# Nanobody mutants against a stress-response A/B barrel domain-containing protein

Target, a stress-response A/B barrel domain-containing protein from the PVC group: MNAKSTALAGLACLLTGCTTMRNSTTTEKPMIVHSVFFKLKHDKGSQAEAGFLAQAAELSGIPGVENFQTLKETSPKNNFDFGLSMEFADQAAYDGYNTHPDHVRFVQEVWLKEVVEFQEIDYVPIAD

Starting nanobody, numbered sequentially: QVQLQESGGGLVMTGGSLRLSCAVSGRTSSIYLIAWFRQAPGKEREFVSGMFWDSGITYSADSVKDRFTISRDKTKNTVYLQMNSLKPEDTAVYYCAANDSGYFNPDNLEGLFDYWGQGTQVTVSS

Backbone model:
């Protein structure tokens, strides 16, 4: 019975920070990564902090939002505590999110009242 | 760079209205925040009303939130400040300002804004 050991080829993976081989070369549409890093006025570990993050997670239900994440910062290099990350297929999807009533209400009624400071950065893949 | 030019200032009676305009030119696609500030004689410049450019979400100082409305026309790259129920204490030079950094801190001073117009005088008489 063959044990499928690709014995010492595993060593080459160690030398190069190996990942699985490139699966395939596909042309992907540019997508927009929307990120925001922020600090809350709430005490760390408080119920108010958890409540804010739960309300922020509801933004994932807005049409066009993909790969939504609520993130905790682990770096001591800045003043932020959390991040939100999400993706849009194109500018039209992002614009729809940005002006969506649920997003506008969340920003006006929750975000601007509870966030001490924030930095927004958007990305697209570098392409030809 | 971004260039800003205010207009629409003038003399108005107490209780009157004025609409200020701010024409925006240059690299207008990079604008993140746009706001109105004012400076009365002998006082520090203070925030009046602002907007997140792309979403249209607005935020205003408590002293004016019920009387002043910021708005924009993105097709004309123009921002407006509609001022109603004007009072003598609203007398000031009004400035349009812009930020392209993506940073926001409501407790920070006017230092968030790197681009400024030259100002337009508003005088409210009794």
């Amino acid at each position: 019975m063959n044990a499928k050991s690709t014995a010492l080829a595993g060593l080459a993976c160690l030398l190069t920070g190996c990942t699985t081989m490139r699966n395939s070369t596909t042309t992907e549409k540019p997508m927009i990564v929307h990120s925001v890093f922020f600090k809350l006025k709430h005490d760390k570990g408080s119920q108010a902090e958890a409540g804010f993050l739960a309300q922020a997670a509801e933004l994932s239900g807005i049409p066009g939002v993909e790969n939504f994440q609520t993130l905790k910062e682990t770096s001591p290099k800045n003043n932020f505590d959390f991040g939100l990350s999400m993706e849009f297929a194109d500018q039209a999807a992002y614009d729809g999110y940005n002006t969506h009533p649920d997003h506008v209400r969340f920003v006006q009624e929750v975000w601007l009242k509870e966030v001490v400071e924030f930095q927004e950065i958007d990305y697209v893949p570098i392409a030809d | 760079q971004v260039q800003l030019q205010e207009s629409g200032g003038g003399l108005v009676m107490t209780g009157g209205s004025l609409r200020l305009s701010c024409a925006v030119s240059g690299r207008t696609s990079s604008i993140y925040l746009i706001a109105w500030f004012r400076q009365a004689p002998g006082k520090e410049r203070e925030f009046v009303s602002g907007m997140f450019w792309d979403s249209g979400i607005t935020y205003s100082a408590d002293s004016v939130k019920d009387r002043f409305t910021i708005s924009r026309d993105k097709t004309k790259n123009t921002v407006y400040l509609q001022m109603n129920s004007l009072k003598p204490e609203d007398t000031a030079v009004y400035y349009c300002a812009a930020n392209d950094s993506g940073y926001f801190n409501p407790d920070n001073l006017e230092g968030l804004f790197d681009y400024w117009g030259q100002g337009t005088q508003v005088t409210v008489s009794s």

All structures and binding effects described here were computed, and none was measured experimentally.

## S55N and F104Y

Nanobody S55, in CDR2, touched target N98. F104, in CDR3, lay against target L112 and F118 and shared a backbone hydrogen bond with F118. Together, the changes left predicted binding about the same, and neither was kept. N55 added a hydrogen bond to N98, Y104 reproduced the phenylalanine's contacts, and nanobody P106 reached target V116, all without net benefit.

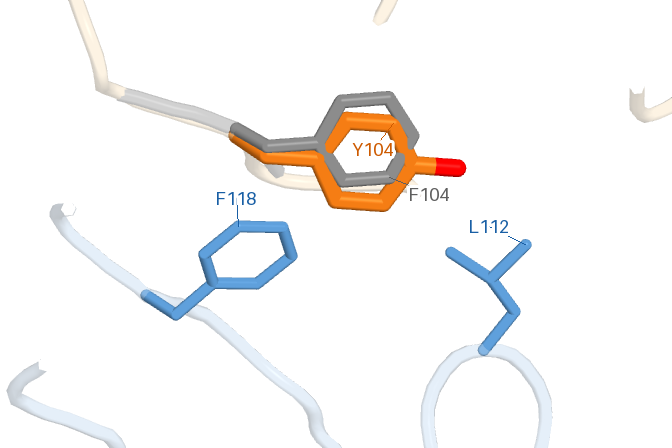
F104Y beside target L112 and F118, with the old side chain gray, the new one orange and target residues blue. In every panel, a dashed line is a polar contact in that particular model; the text goes by what most predictions agree on, which may be fewer bonds.

## G102R

The backbone of CDR3 residue G102 was hydrogen-bonded to target Q119 and to the backbone of E120. Arginine here was predicted to weaken binding greatly. The mutant could not be placed reliably on the target, perhaps because this close backbone pairing favored glycine's small size and flexibility.

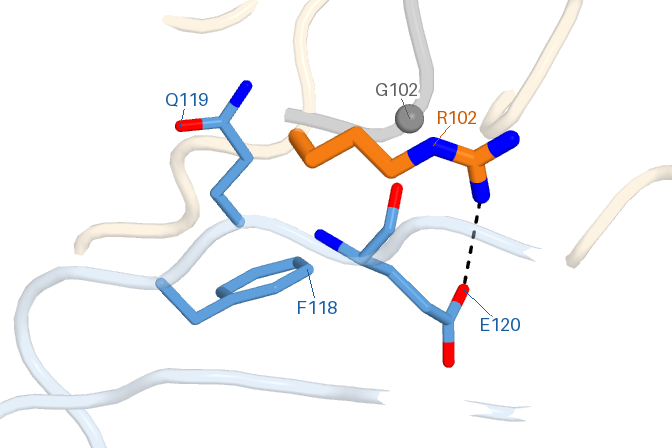
G102R with target F118, Q119 and E120.

## Y32L

In CDR1, Y32 rested against target E120 and formed a hydrogen bond with it. The leucine mutant was a far poorer predicted binder. No dependable binding arrangement emerged, leaving open whether the ring or its hydroxyl was the important loss.

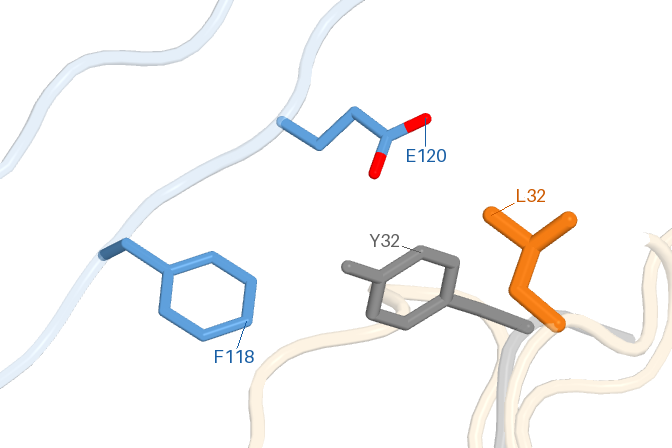
Y32L laid onto the earlier design's pose, near target F118 and E120.

## Y32F and L109P

These changes removed the hydroxyl from nanobody Y32, the partner of target E120, and replaced CDR3 residue L109, which had no consistent target contact. The pair was predicted to strengthen binding, giving a new best design so far. F32 lost the hydrogen bond but lay against both F118 and E120, suggesting that the ring mattered more than the hydroxyl. P109 also made no lasting contact, though it may have stiffened the loop. Neither change could be credited separately.

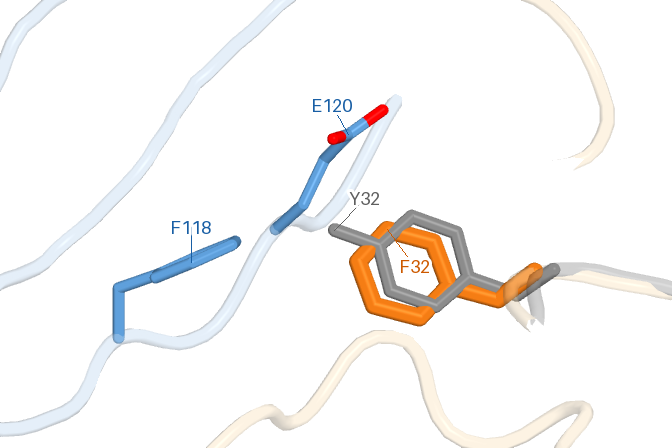
Y32F with target F118 and E120.

## Y103V

In the best design so far, CDR3 residue Y103 spread across target F80, E117, F118 and Q119, with a hydrogen bond to E117. Valine was predicted to weaken binding sharply. It reached only Q119, and nanobody S101 and G102 lost their backbone hydrogen bonds to that residue. The large ring had probably both covered the target strand and steadied the neighboring loop.

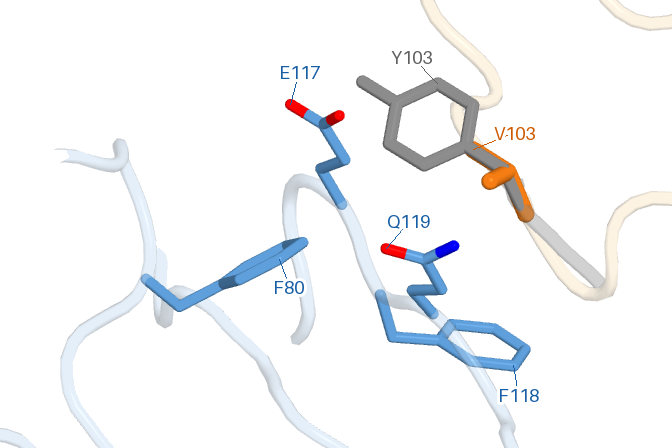
Y103V with target F80, E117, F118 and Q119.

## G102S

Serine added a small side chain to nanobody G102, whose backbone bonded to target Q119 and E120. This mutant was a much poorer predicted binder, and its position on the target was uncertain. Since even serine was costly, the loop may have preferred a backbone shape most easily adopted by glycine.

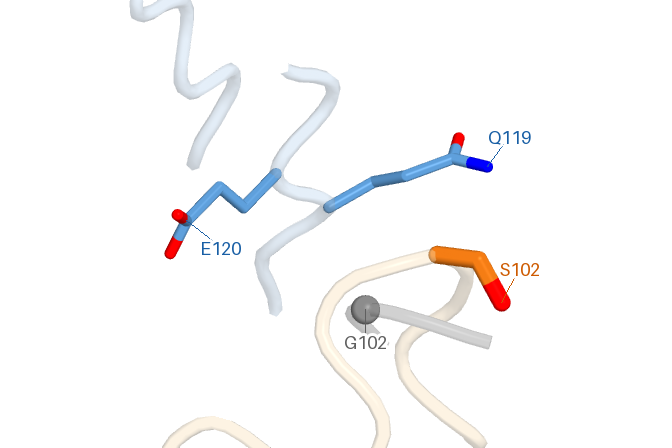
G102S with target Q119 and E120.

## P106R

CDR3 residue P106 only grazed target V116. Replacing it with arginine was predicted to strengthen binding, and this mutant became the best design so far. R106 settled against V116, paired with its backbone and formed a hydrogen bond to the backbone of target K113, although nanobody Y103 lost contact with F118. Proline lacks a backbone NH, so its replacement plausibly extended the pairing along the target strand, while the long side chain supplied an additional donor.

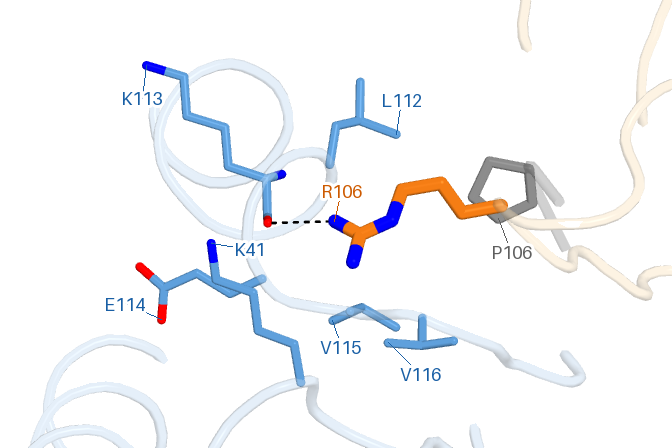
P106R with target K41 and L112 through V116.

## R106I

Isoleucine replaced nanobody R106, which contacted target V116 and the K113 backbone. The result was a poorer predicted binder. I106 retained the packing and backbone pairing with V116 but lost the bond to K113, suggesting that arginine offered more than the removal of proline.

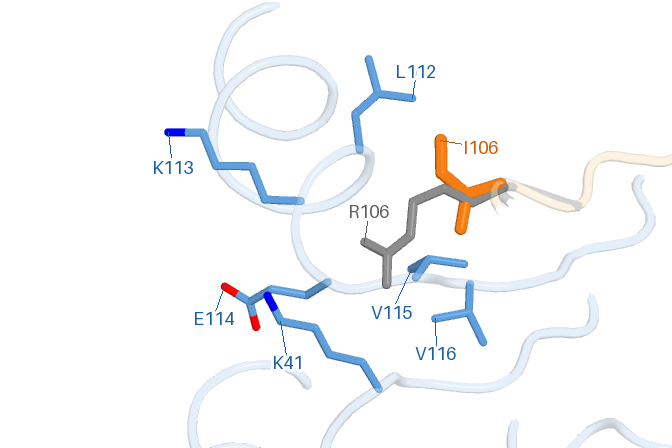
R106I with target K41 and L112 through V116.

## R106L

Leucine, which branches farther from the backbone, was next put in place of nanobody R106 beside target K113 and V116. It too was predicted to weaken binding. Its contacts matched those of isoleucine, so the loss of the long, charged side chain seemed a likelier cause than the position of the branch.

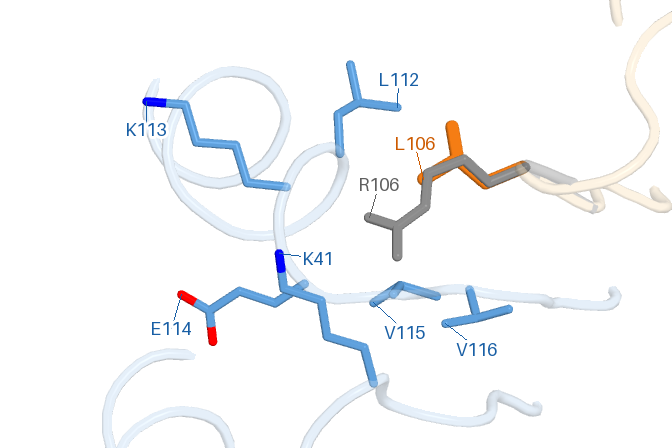
R106L with target K41 and L112 through V116.

## F104Y and R106L

Nanobody F104 touched target F118 and paired with its backbone, while R106 engaged K113 and V116. The double mutant was a poorer predicted binder than the best design so far. Y104 preserved the F118 contacts, and L106 again kept only those with V116. The outcome resembled that of R106L alone, suggesting that the added hydroxyl did little.

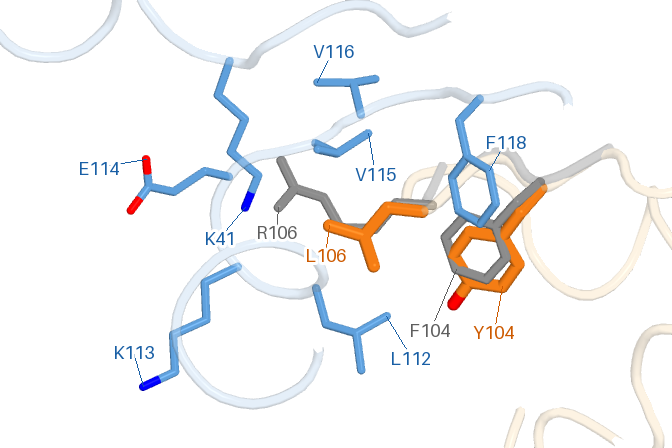
R106L and F104Y with target K41, L112 through V116, and F118.

## F104W

Tryptophan enlarged the ring of nanobody F104, whose only steady partner was now target F118. The change was predicted to strengthen binding and was carried forward as the best design so far. W104 kept the backbone bond and spanned target L112, V116 and F118, probably covering this hydrophobic patch more fully. The gain came even though nanobody N105 lost contact with E117 and R106 lost its bond to K113, so that bond was not indispensable.

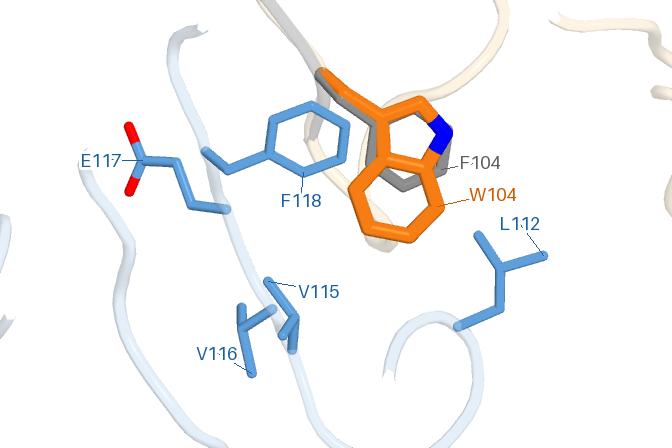
F104W with target L112 and V115 through F118.

## G102I and Y103D

Nanobody G102 bonded through its backbone to target Q119 and E120, and Y103 lay over E117 and Q119, hydrogen-bonding to E117. Changing both was predicted to weaken binding severely, and no trustworthy complex was obtained. Isoleucine may have strained the loop, while aspartate removed the ring and could have been repelled by E117. Their effects could not be separated.

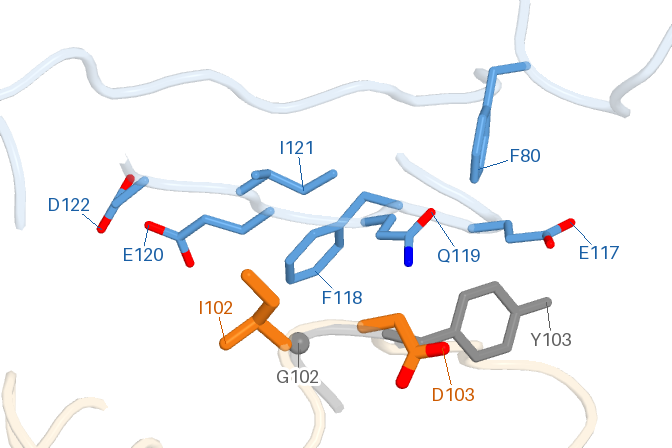
G102I and Y103D with target F80 and E117 through D122.

## F32N

The ring of nanobody F32 sat against target F118 and E120. With asparagine there, the design was a poorer predicted binder. N32 held no persistent target contact, and nanobody S101 and G102 lost their backbone bonds to Q119. The CDR1 ring therefore appeared to support CDR3 as well as touch the target.

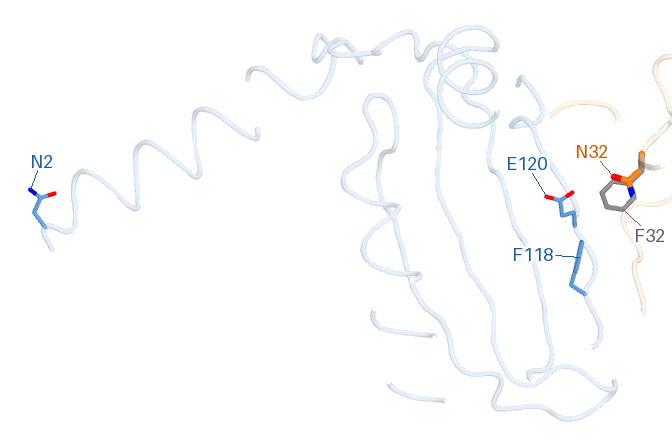
F32N with target N2, F118 and E120.

## G102R and Y103F

This mutant altered nanobody G102, bonded to target Q119 and E120, and removed the hydroxyl from Y103, which was hydrogen-bonded to E117. The combination was predicted to weaken binding. R102 nevertheless kept the backbone bonds and formed a salt bridge with E120. F103 touched F80, E117 and Q119 without the hydrogen bond, while nanobody N105 gained one to E117. Arginine could thus fit at position 102 in this background, and the contacts did not clearly explain the decline. Loop strain or the missing hydroxyl may have contributed.

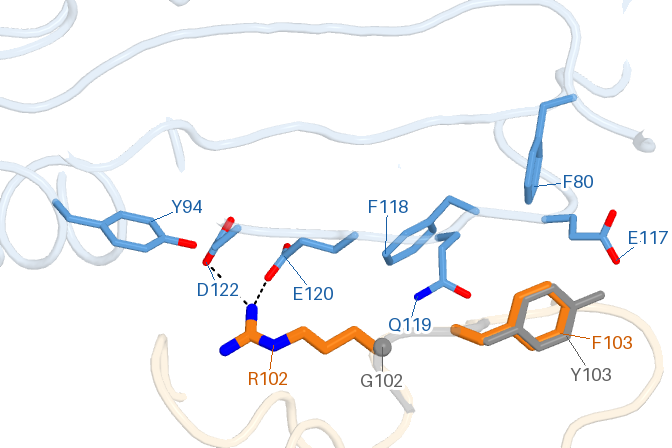
G102R and Y103F with target F80, Y94, E117 through E120, and D122.

## I57H and R106M

CDR2 residue I57 nestled against the target's helical residues V104, V107 and Q108, while nanobody R106 paired with V116. Together, these changes produced a far poorer predicted binder. H57 still touched both valines but lost Q108, and M106 retained the V116 contacts. The more polar histidine may have suited the valines poorly, but these modest differences did not account for so large a decline or show which change caused it.

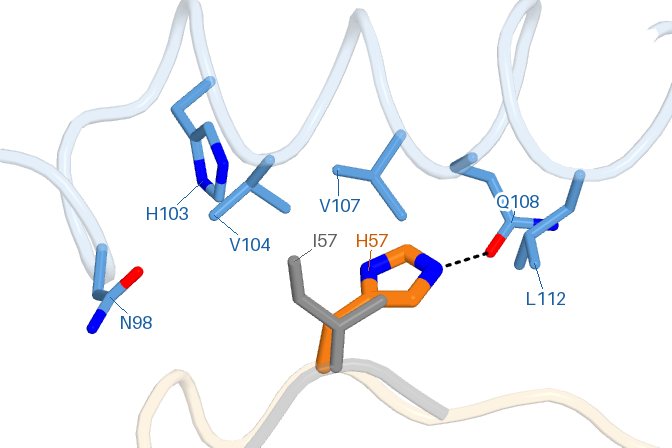
I57H with target N98, H103, V104, V107, Q108 and L112.

## Final design

The best design overall carried Y32F, F104W, P106R and L109P. It was a far better predicted binder than the starting nanobody, and its interface was modelled with confidence.

Final sequence: QVQLQESGGGLVMTGGSLRLSCAVSGRTSSIFLIAWFRQAPGKEREFVSGMFWDSGITYSADSVKDRFTISRDKTKNTVYLQMNSLKPEDTAVYYCAANDSGYWNRDNPEGLFDYWGQGTQVTVSS

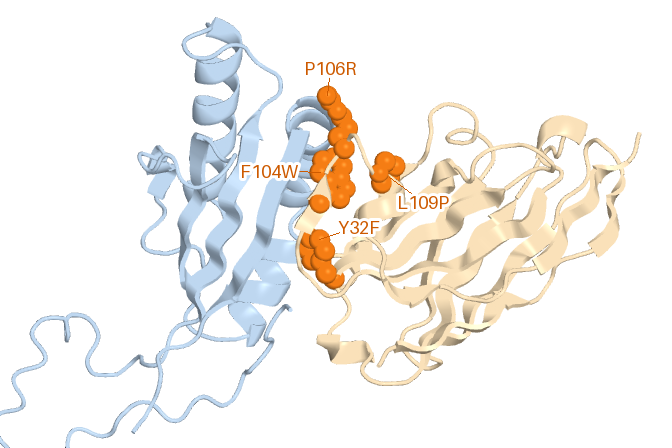
The final complex, with the target pale blue, the nanobody pale orange and side chains differing from the start as orange spheres.

## What the predictions favor

The predictions favored a CDR3 that paired through its backbone with target strand V116 to E120. On the nanobody, this meant glycine at 102, tyrosine at 103 over target E117 and Q119, and tryptophan at 104 across target L112, V116 and F118. At 106, arginine was preferred to proline, isoleucine and leucine.

Around this core, the favored design placed an aromatic ring at nanobody position 32 against target F118 and E120. Nanobody F52 and Y59 helped cover target L112, S55 touched N98, and hydrophobic I57 met V104, V107 and Q108, though these positions were never varied individually.

The predictions argued against replacing glycine 102, removing the rings at 32 or 103, or blocking backbone pairing with proline at 106. An added hydrogen bond or salt bridge did not by itself ensure stronger predicted binding.